Scientist: How do you grip a surface where greasy side chains sit among charges and backbone groups, which need new partners once their water is displaced? That is the problem on this bacterial DUF1902 domain-containing protein, and our binder is a nanobody.

The target sequence is: MPNKVEFHIEALWDEQAHVWVATSEDVPGLATEADTQEALMEKLNMMVPELLVLNGVRIGKKTQIEVLSKRKALLPIAP

The starting nanobody is: EVQLLESGGGLVQPGGSLRLSCAASGRTSGFLYMAWFRQAPGKERELVSEIDLVGRTEYADSVKGRFTISRDNSKNTLYLQMNSLKPEDTAVYYCNAEQFYDFEFVDYWGQGTLVTVSS

Colleague: The site spans a helical stretch from Met41 to Leu54, a loop from Gly56 to Lys61, and Ile65 on a strand. All structures and binding effects here come from computed models of the complex, not measurements. Numbering runs sequentially along each chain, without an antibody scheme. Each candidate is compared with the baseline, the best design so far.

Scientist: What do the nanobody mutations Y33Q in CDR1 and D102T in CDR3 do?

Colleague: They make it far less likely to bind, by the model. Tyr33 normally lies against the target's Val53 and Arg58 and hydrogen-bonds to the backbone of Val57 and Ile59, while Asp102 only grazes the target's Asn45. The candidate has no reliable pose, and the baseline stays.

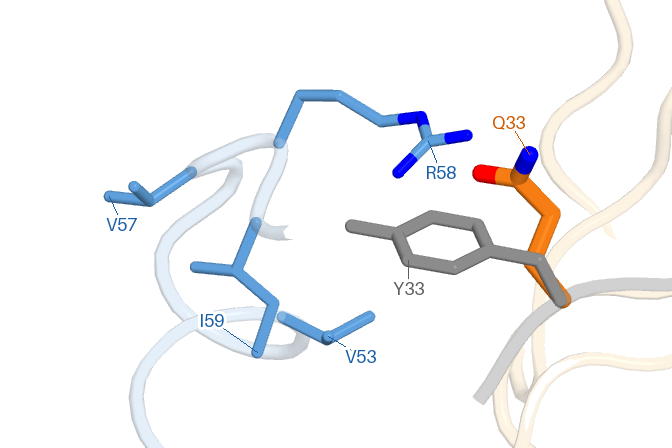
Y33Q overlaid on the baseline pose near target Val53, Val57, Arg58 and Ile59, with the old side chain gray, the new orange and the target blue. Here and below, any dashes link polar atoms that lie close in one sampled model; the description keeps to bonds found in a majority of the models.

Scientist: And Y33A with F103G, in CDR3?

Colleague: The predicted effect is strongly negative. Two rings disappear, including that of Phe103, which covers the target's Met41 and Asn45. No convincing complex emerges, and the two losses cannot be separated.

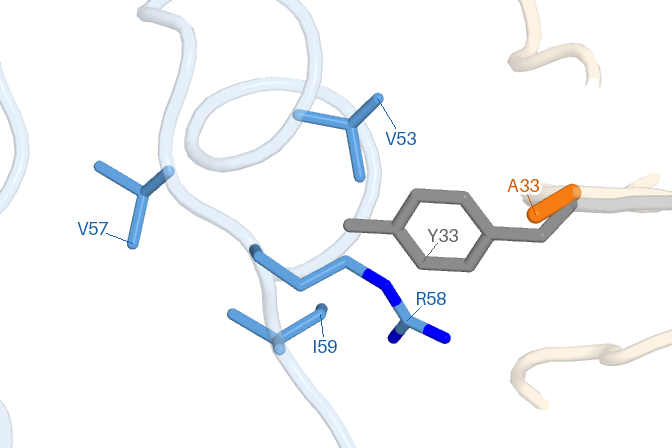
Y33A overlaid on the baseline pose, with target Val53, Val57, Arg58 and Ile59.

Scientist: What about Y33D alone?

Colleague: It is predicted to destabilize the complex severely, leaving no dependable pose. This isolates position 33. Aspartate might seem a good neighbor for the target's Arg58, but like glutamine and alanine, it probably cannot match tyrosine's combination of a broad ring and a far-reaching hydroxyl.

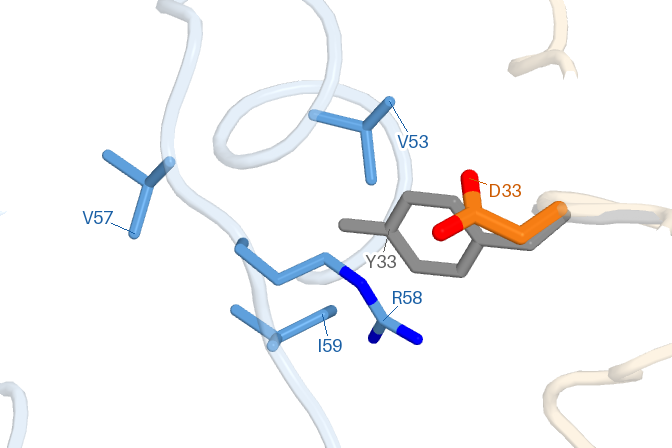
Y33D overlaid on the baseline pose, with target Val53, Val57, Arg58 and Ile59.

Scientist: How do V54W in CDR2 and F100W in CDR3 fare?

Colleague: The pair is predicted to stabilize the complex and becomes the baseline. Val54 touched only the target's Leu54, whereas Trp54 also covers target Glu50 and Val53 and hydrogen-bonds to that glutamate's backbone. Phe100 rested on the target's Asn45 and Pro49. Trp100 keeps Pro49, reaches Ile65 and hydrogen-bonds to Asn45. An indole offers both nonpolar surface and a hydrogen-bond donor, which plausibly suits this mixed helix, though either mutation could account for the gain.

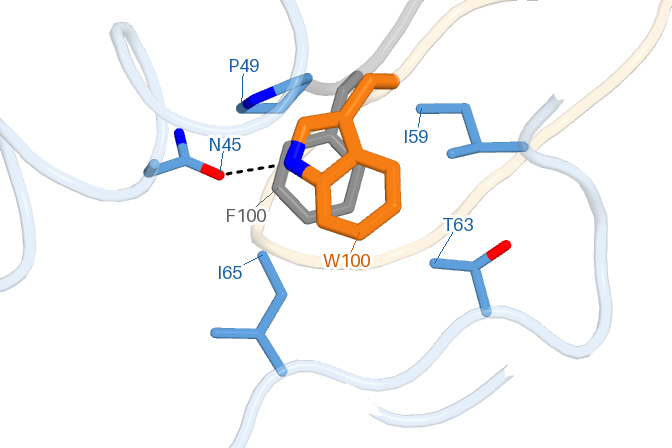
F100W with target Asn45, Pro49, Ile59, Thr63 and Ile65.

Scientist: What happens with L32M, in CDR1?

Colleague: By the model, this candidate is more likely to bind, so it is carried forward. Methionine meets the same target residues as leucine, Pro49, Val53 and Ile59, and the neighboring Tyr33 now packs against Ile59 too. A flexible, unbranched chain may fit this nonpolar patch more comfortably.

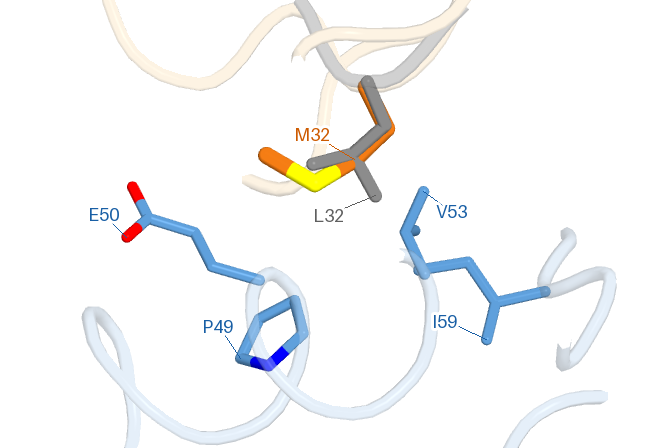
L32M with target Pro49, Glu50, Val53 and Ile59.

Scientist: And L53V in CDR2 with D102S?

Colleague: The predicted effect is about neutral, so neither is kept. The nanobody's Val53 touches target Glu50 and Val53 as leucine did. Ser102 retains aspartate's hydrogen bond to target Asn45, made through the backbone, which may explain why the side chain can change.

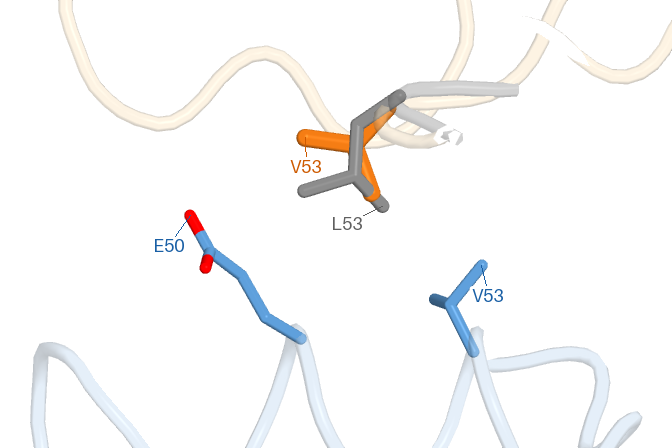
L53V with target Glu50 and Val53.

Scientist: What about M32K, D102S, R56V in CDR2 and F105Q in CDR3?

Colleague: Together they are predicted to destabilize the complex greatly, and no trustworthy pose remains. Lysine would bring charge to Met32's nonpolar patch. Glutamine replaces a ring lying along target Ile59, Gly60 and Lys61, and valine cannot reproduce Arg56's hydrogen bonds to the backbone of target Val53 and Leu54. Several causes are possible.

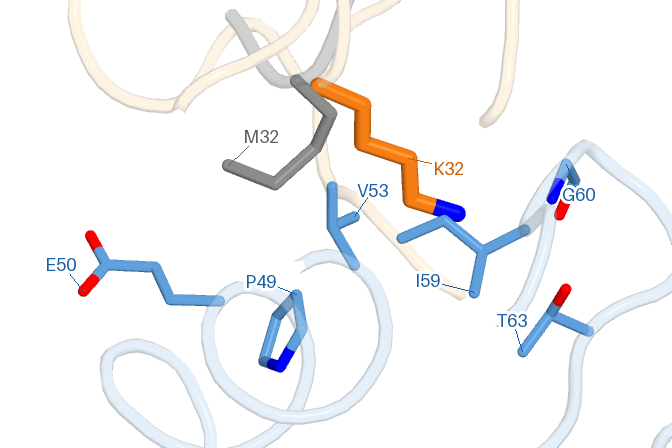
M32K overlaid on the baseline pose, with target Pro49, Glu50, Val53, Ile59, Gly60 and Thr63.

Scientist: And R56K by itself?

Colleague: The candidate is about as likely to bind as the baseline, by the model, and arginine stays. Lysine keeps the positive charge but makes no lasting contact with the target. Arg56's hydrogen bonds and its packing on target Leu54 therefore seem dispensable.

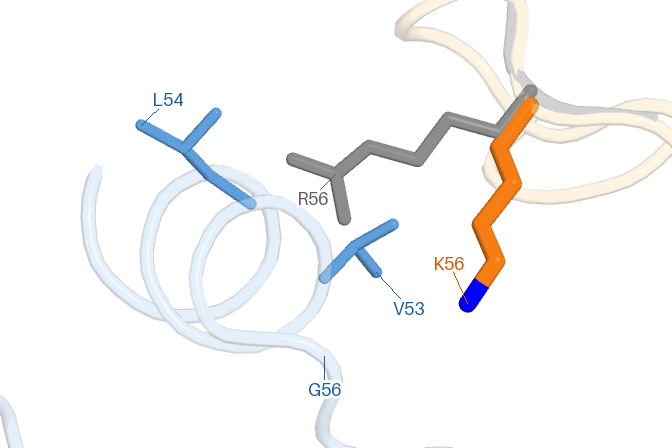
R56K with target Val53, Leu54 and Gly56.

Scientist: What comes of R56N with three CDR3 mutations, D102H, F103V and D107W?

Colleague: The predicted effect is very negative, with no credible pose. Valine would cover less of target Met41, Asn45 and Ile65 than Phe103 does, and tryptophan removes a negative charge near target Lys61. Position 56 loses its charge too, so no single mutation can be blamed.

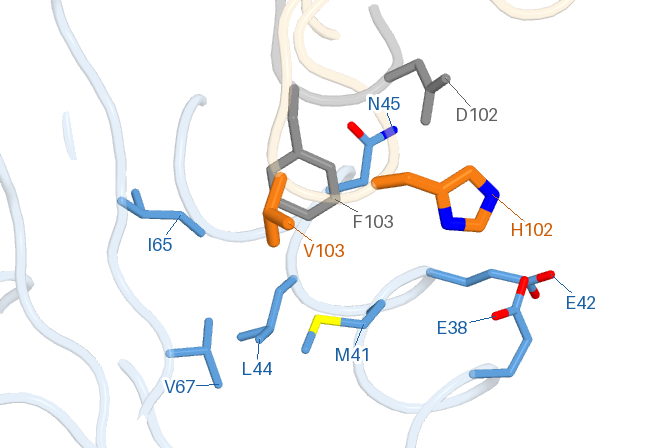
F103V and D102H with target residues including Met41, Leu44, Asn45 and Ile65.

Scientist: Take Y33I, W54M, W100Y and E50S, in CDR2.

Colleague: Binding becomes much less likely, by the model, and the placement is uncertain. The nanobody's Glu50 loses the carboxylate that forms a salt bridge with target Arg58. Tyr33 and both tryptophans are also replaced, so several sources of packing and hydrogen bonding change at once.

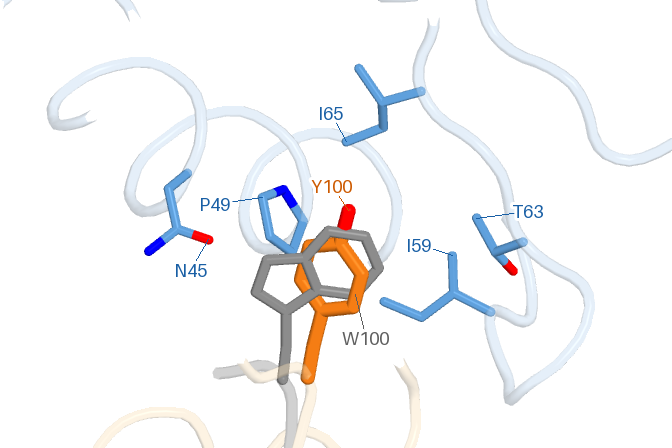
W100Y overlaid on the baseline pose, with target Asn45, Pro49, Ile59, Thr63 and Ile65.

Scientist: How about G30L in CDR1, L53I and E58I in CDR2, and F105L?

Colleague: The predicted effect is positive, and all four enter the baseline. Gly30 had no stable contact, while Leu30 reaches the target's Met46 and Glu50. Ile53 keeps target Glu50 but lets go of Val53, and Leu105 keeps Ile59 and Gly60 but leaves Lys61. The nanobody's position 58 makes no steady contact either way. Meanwhile, Trp100 gains target Ile59 and Phe103 gains Leu44. Extra nonpolar coverage is a reasonable explanation, but no mutation is isolated.

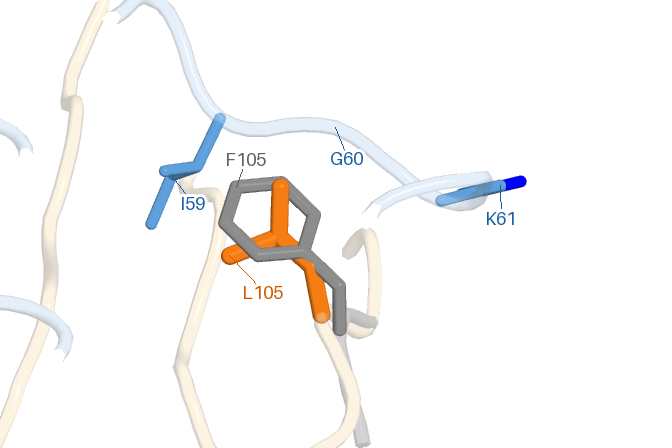
F105L with target Ile59, Gly60 and Lys61.

Scientist: What do L30T and E98R, in CDR3, do?

Colleague: They are predicted to destabilize the complex sharply, leaving the pose unresolved. Glu98 forms another salt bridge with target Arg58, so reversing its charge probably turns attraction into repulsion. Threonine also offers target Met46 less nonpolar surface than leucine.

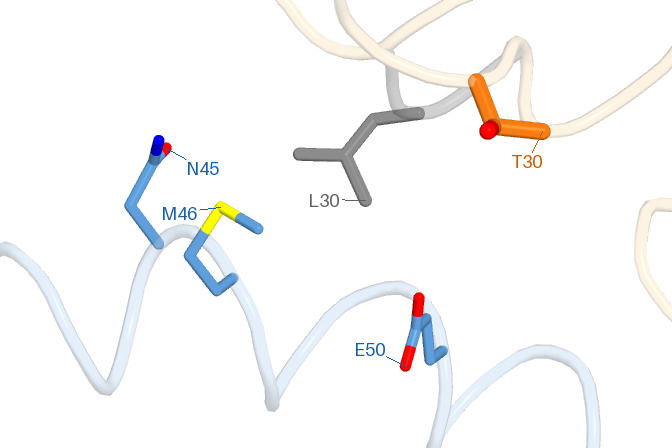
L30T overlaid on the baseline pose, with target Asn45, Met46 and Glu50.

Scientist: And W54Y?

Colleague: This one is less likely to bind, by the model, so tryptophan stays. Tyrosine still hydrogen-bonds to the backbone of target Glu50 and touches Val53 and Leu54, but no longer packs against that glutamate. The indole's larger face seems to matter beyond its hydrogen bond.

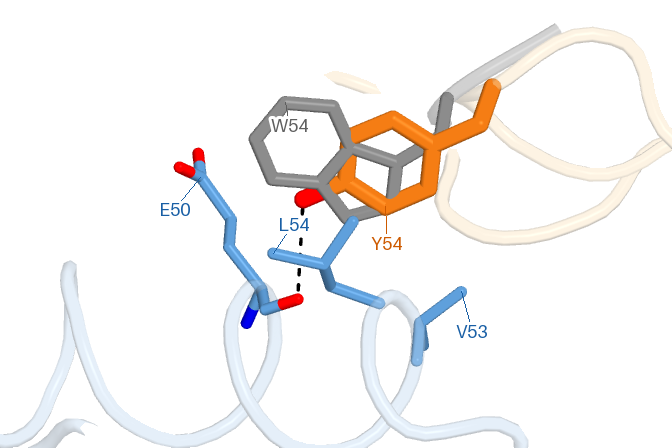
W54Y with target Glu50, Val53 and Leu54.

Scientist: What about D52L in CDR2, with R56E, D102W and D107Y?

Colleague: The predicted effect is heavily negative, and no pose is convincing. Asp52 sits against target Val53, and Asp107 now forms a salt bridge with target Lys61, which tyrosine cannot make. Reversing the charge at 56 and adding bulk at 102 could also contribute.

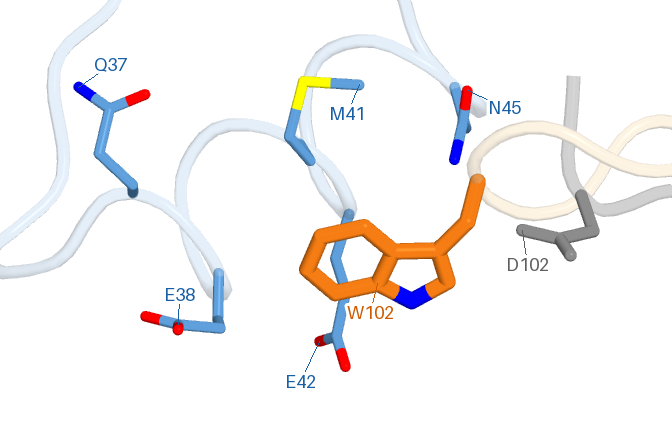
D102W with target Gln37, Glu38, Met41, Glu42 and Asn45.

Scientist: And M32K with D102Y?

Colleague: The model makes this candidate far less likely to bind, and places it differently. Met32 lay against target Pro49, Glu50, Val53 and Ile59, but Lys32 meets Thr23. Tyr102 leaves the edge of target Asn45 for Pro28, Asn55 and Val57. These contacts belong to another pose and add nothing to the original interface. The cost of burying lysine may drive the shift, though tyrosine could share responsibility.

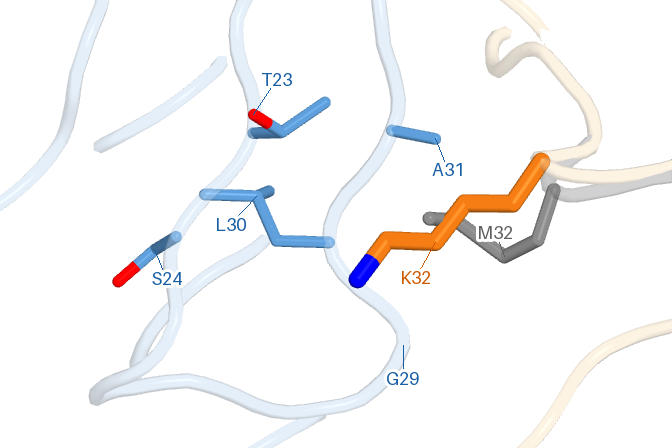
M32K with the old binder laid onto the new pose, near target Thr23, Ser24, Gly29, Leu30 and Ala31.

Scientist: How do L30D and E50W fare?

Colleague: A large destabilization is predicted, with no reliable placement. Asp30 would put negative charge beside the target's Glu50, where leucine packed. Tryptophan at the nanobody's own position 50 removes a salt bridge to target Arg58. Either could be costly.

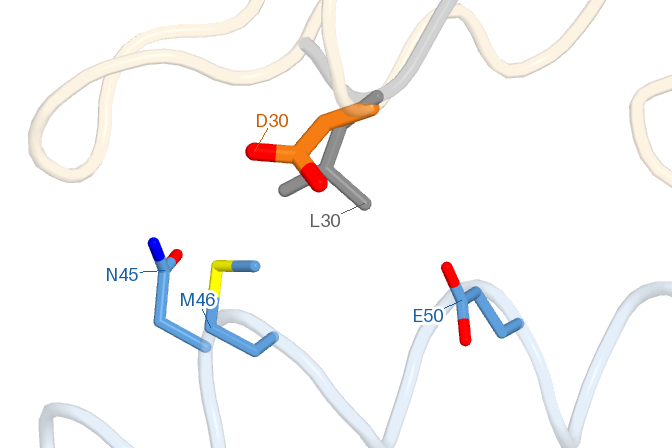
L30D overlaid on the baseline pose, with target Asn45, Met46 and Glu50.

Scientist: What about I53Y with W100M?

Colleague: The pair is much less likely to bind, by the model, and finds no dependable pose. Methionine lacks the ring and donor of Trp100, which spans target Asn45, Pro49, Ile59 and Ile65. Tyrosine may also crowd the spot where Ile53 meets target Glu50.

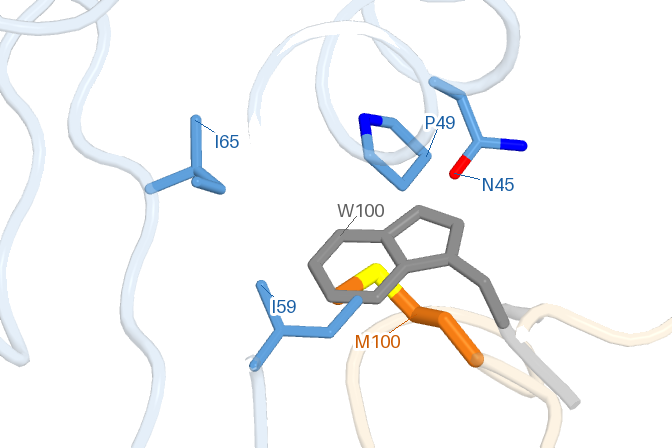
W100M overlaid on the baseline pose, with target Asn45, Pro49, Ile59 and Ile65.

Scientist: And D52T with R56F?

Colleague: The predicted effect is strongly negative. Thr52 still touches target Val53, and Phe56 still touches Leu54 but loses arginine's hydrogen bonds. Since R56K loses those without penalty, they are an incomplete explanation. Leu30 and Met32 also slip off target Glu50, and Met32 off Pro49, but the contacts leave the size of the drop unclear.

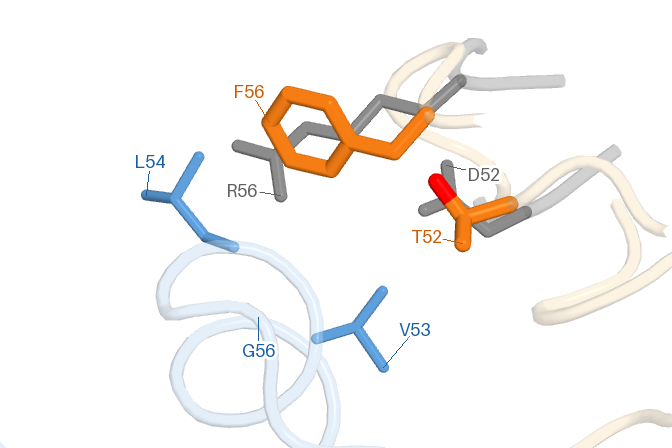
R56F and D52T with target Val53, Leu54 and Gly56.

Scientist: What does E50N do in the nanobody?

Colleague: On its own it is predicted to destabilize the complex badly, with no credible pose. Asparagine is polar, but shorter and uncharged, so it cannot form the salt bridge with target Arg58. Serine and tryptophan lack that charge too, which points to a need for the carboxylate.

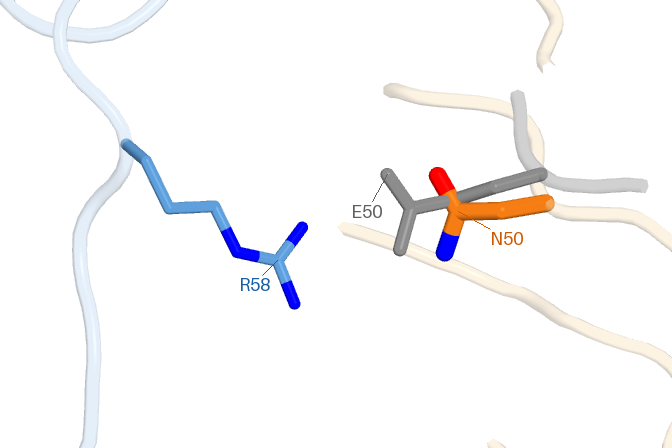
E50N overlaid on the baseline pose, with target Arg58.

Scientist: Which design comes out best overall?

Colleague: The one carrying G30L, L32M, L53I, V54W, E58I, F100W and F105L. It is far more likely to bind than the starting nanobody, by the model, although confidence in its predicted interface is only moderate.

Its sequence is: EVQLLESGGGLVQPGGSLRLSCAASGRTSLFMYMAWFRQAPGKERELVSEIDIWGRTIYADSVKGRFTISRDNSKNTLYLQMNSLKPEDTAVYYCNAEQWYDFELVDYWGQGTLVTVSS

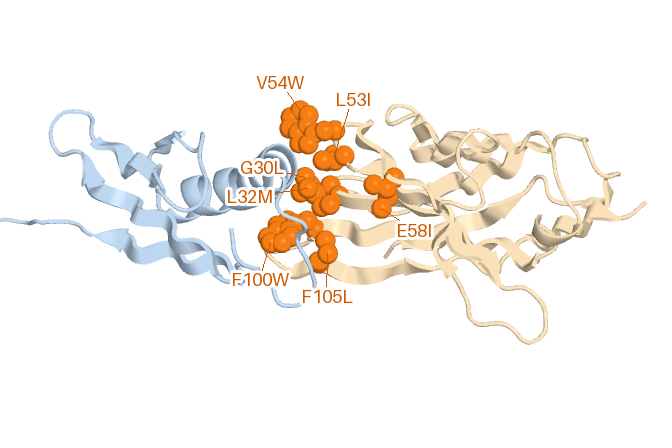
The final complex, with the target pale blue, the nanobody pale orange and the mutated side chains as orange spheres.

Scientist: So what does this target want from a binder?

Colleague: The predictions favor polar anchors on the target's loop and broad packing along its helix. Single mutations give the clearest support to the nanobody's Tyr33 against the loop backbone, its Glu50 paired with target Arg58, Trp54 on the helix, and flexible, nonpolar Met32 over target Pro49, Val53 and Ile59.

Grouped mutations suggest, less firmly, keeping tryptophan at 100 and phenylalanine at 103 around target Asn45, leucines at 30 and 105, and acids at 98 and 107 facing target Arg58 and Lys61. There appears to be room for another aliphatic residue at 53, serine at 102 or lysine at 56. The things to avoid are removing the aromatic anchors, putting charge on the nonpolar patches, and neutralizing or reversing the acids that meet the target's Arg58.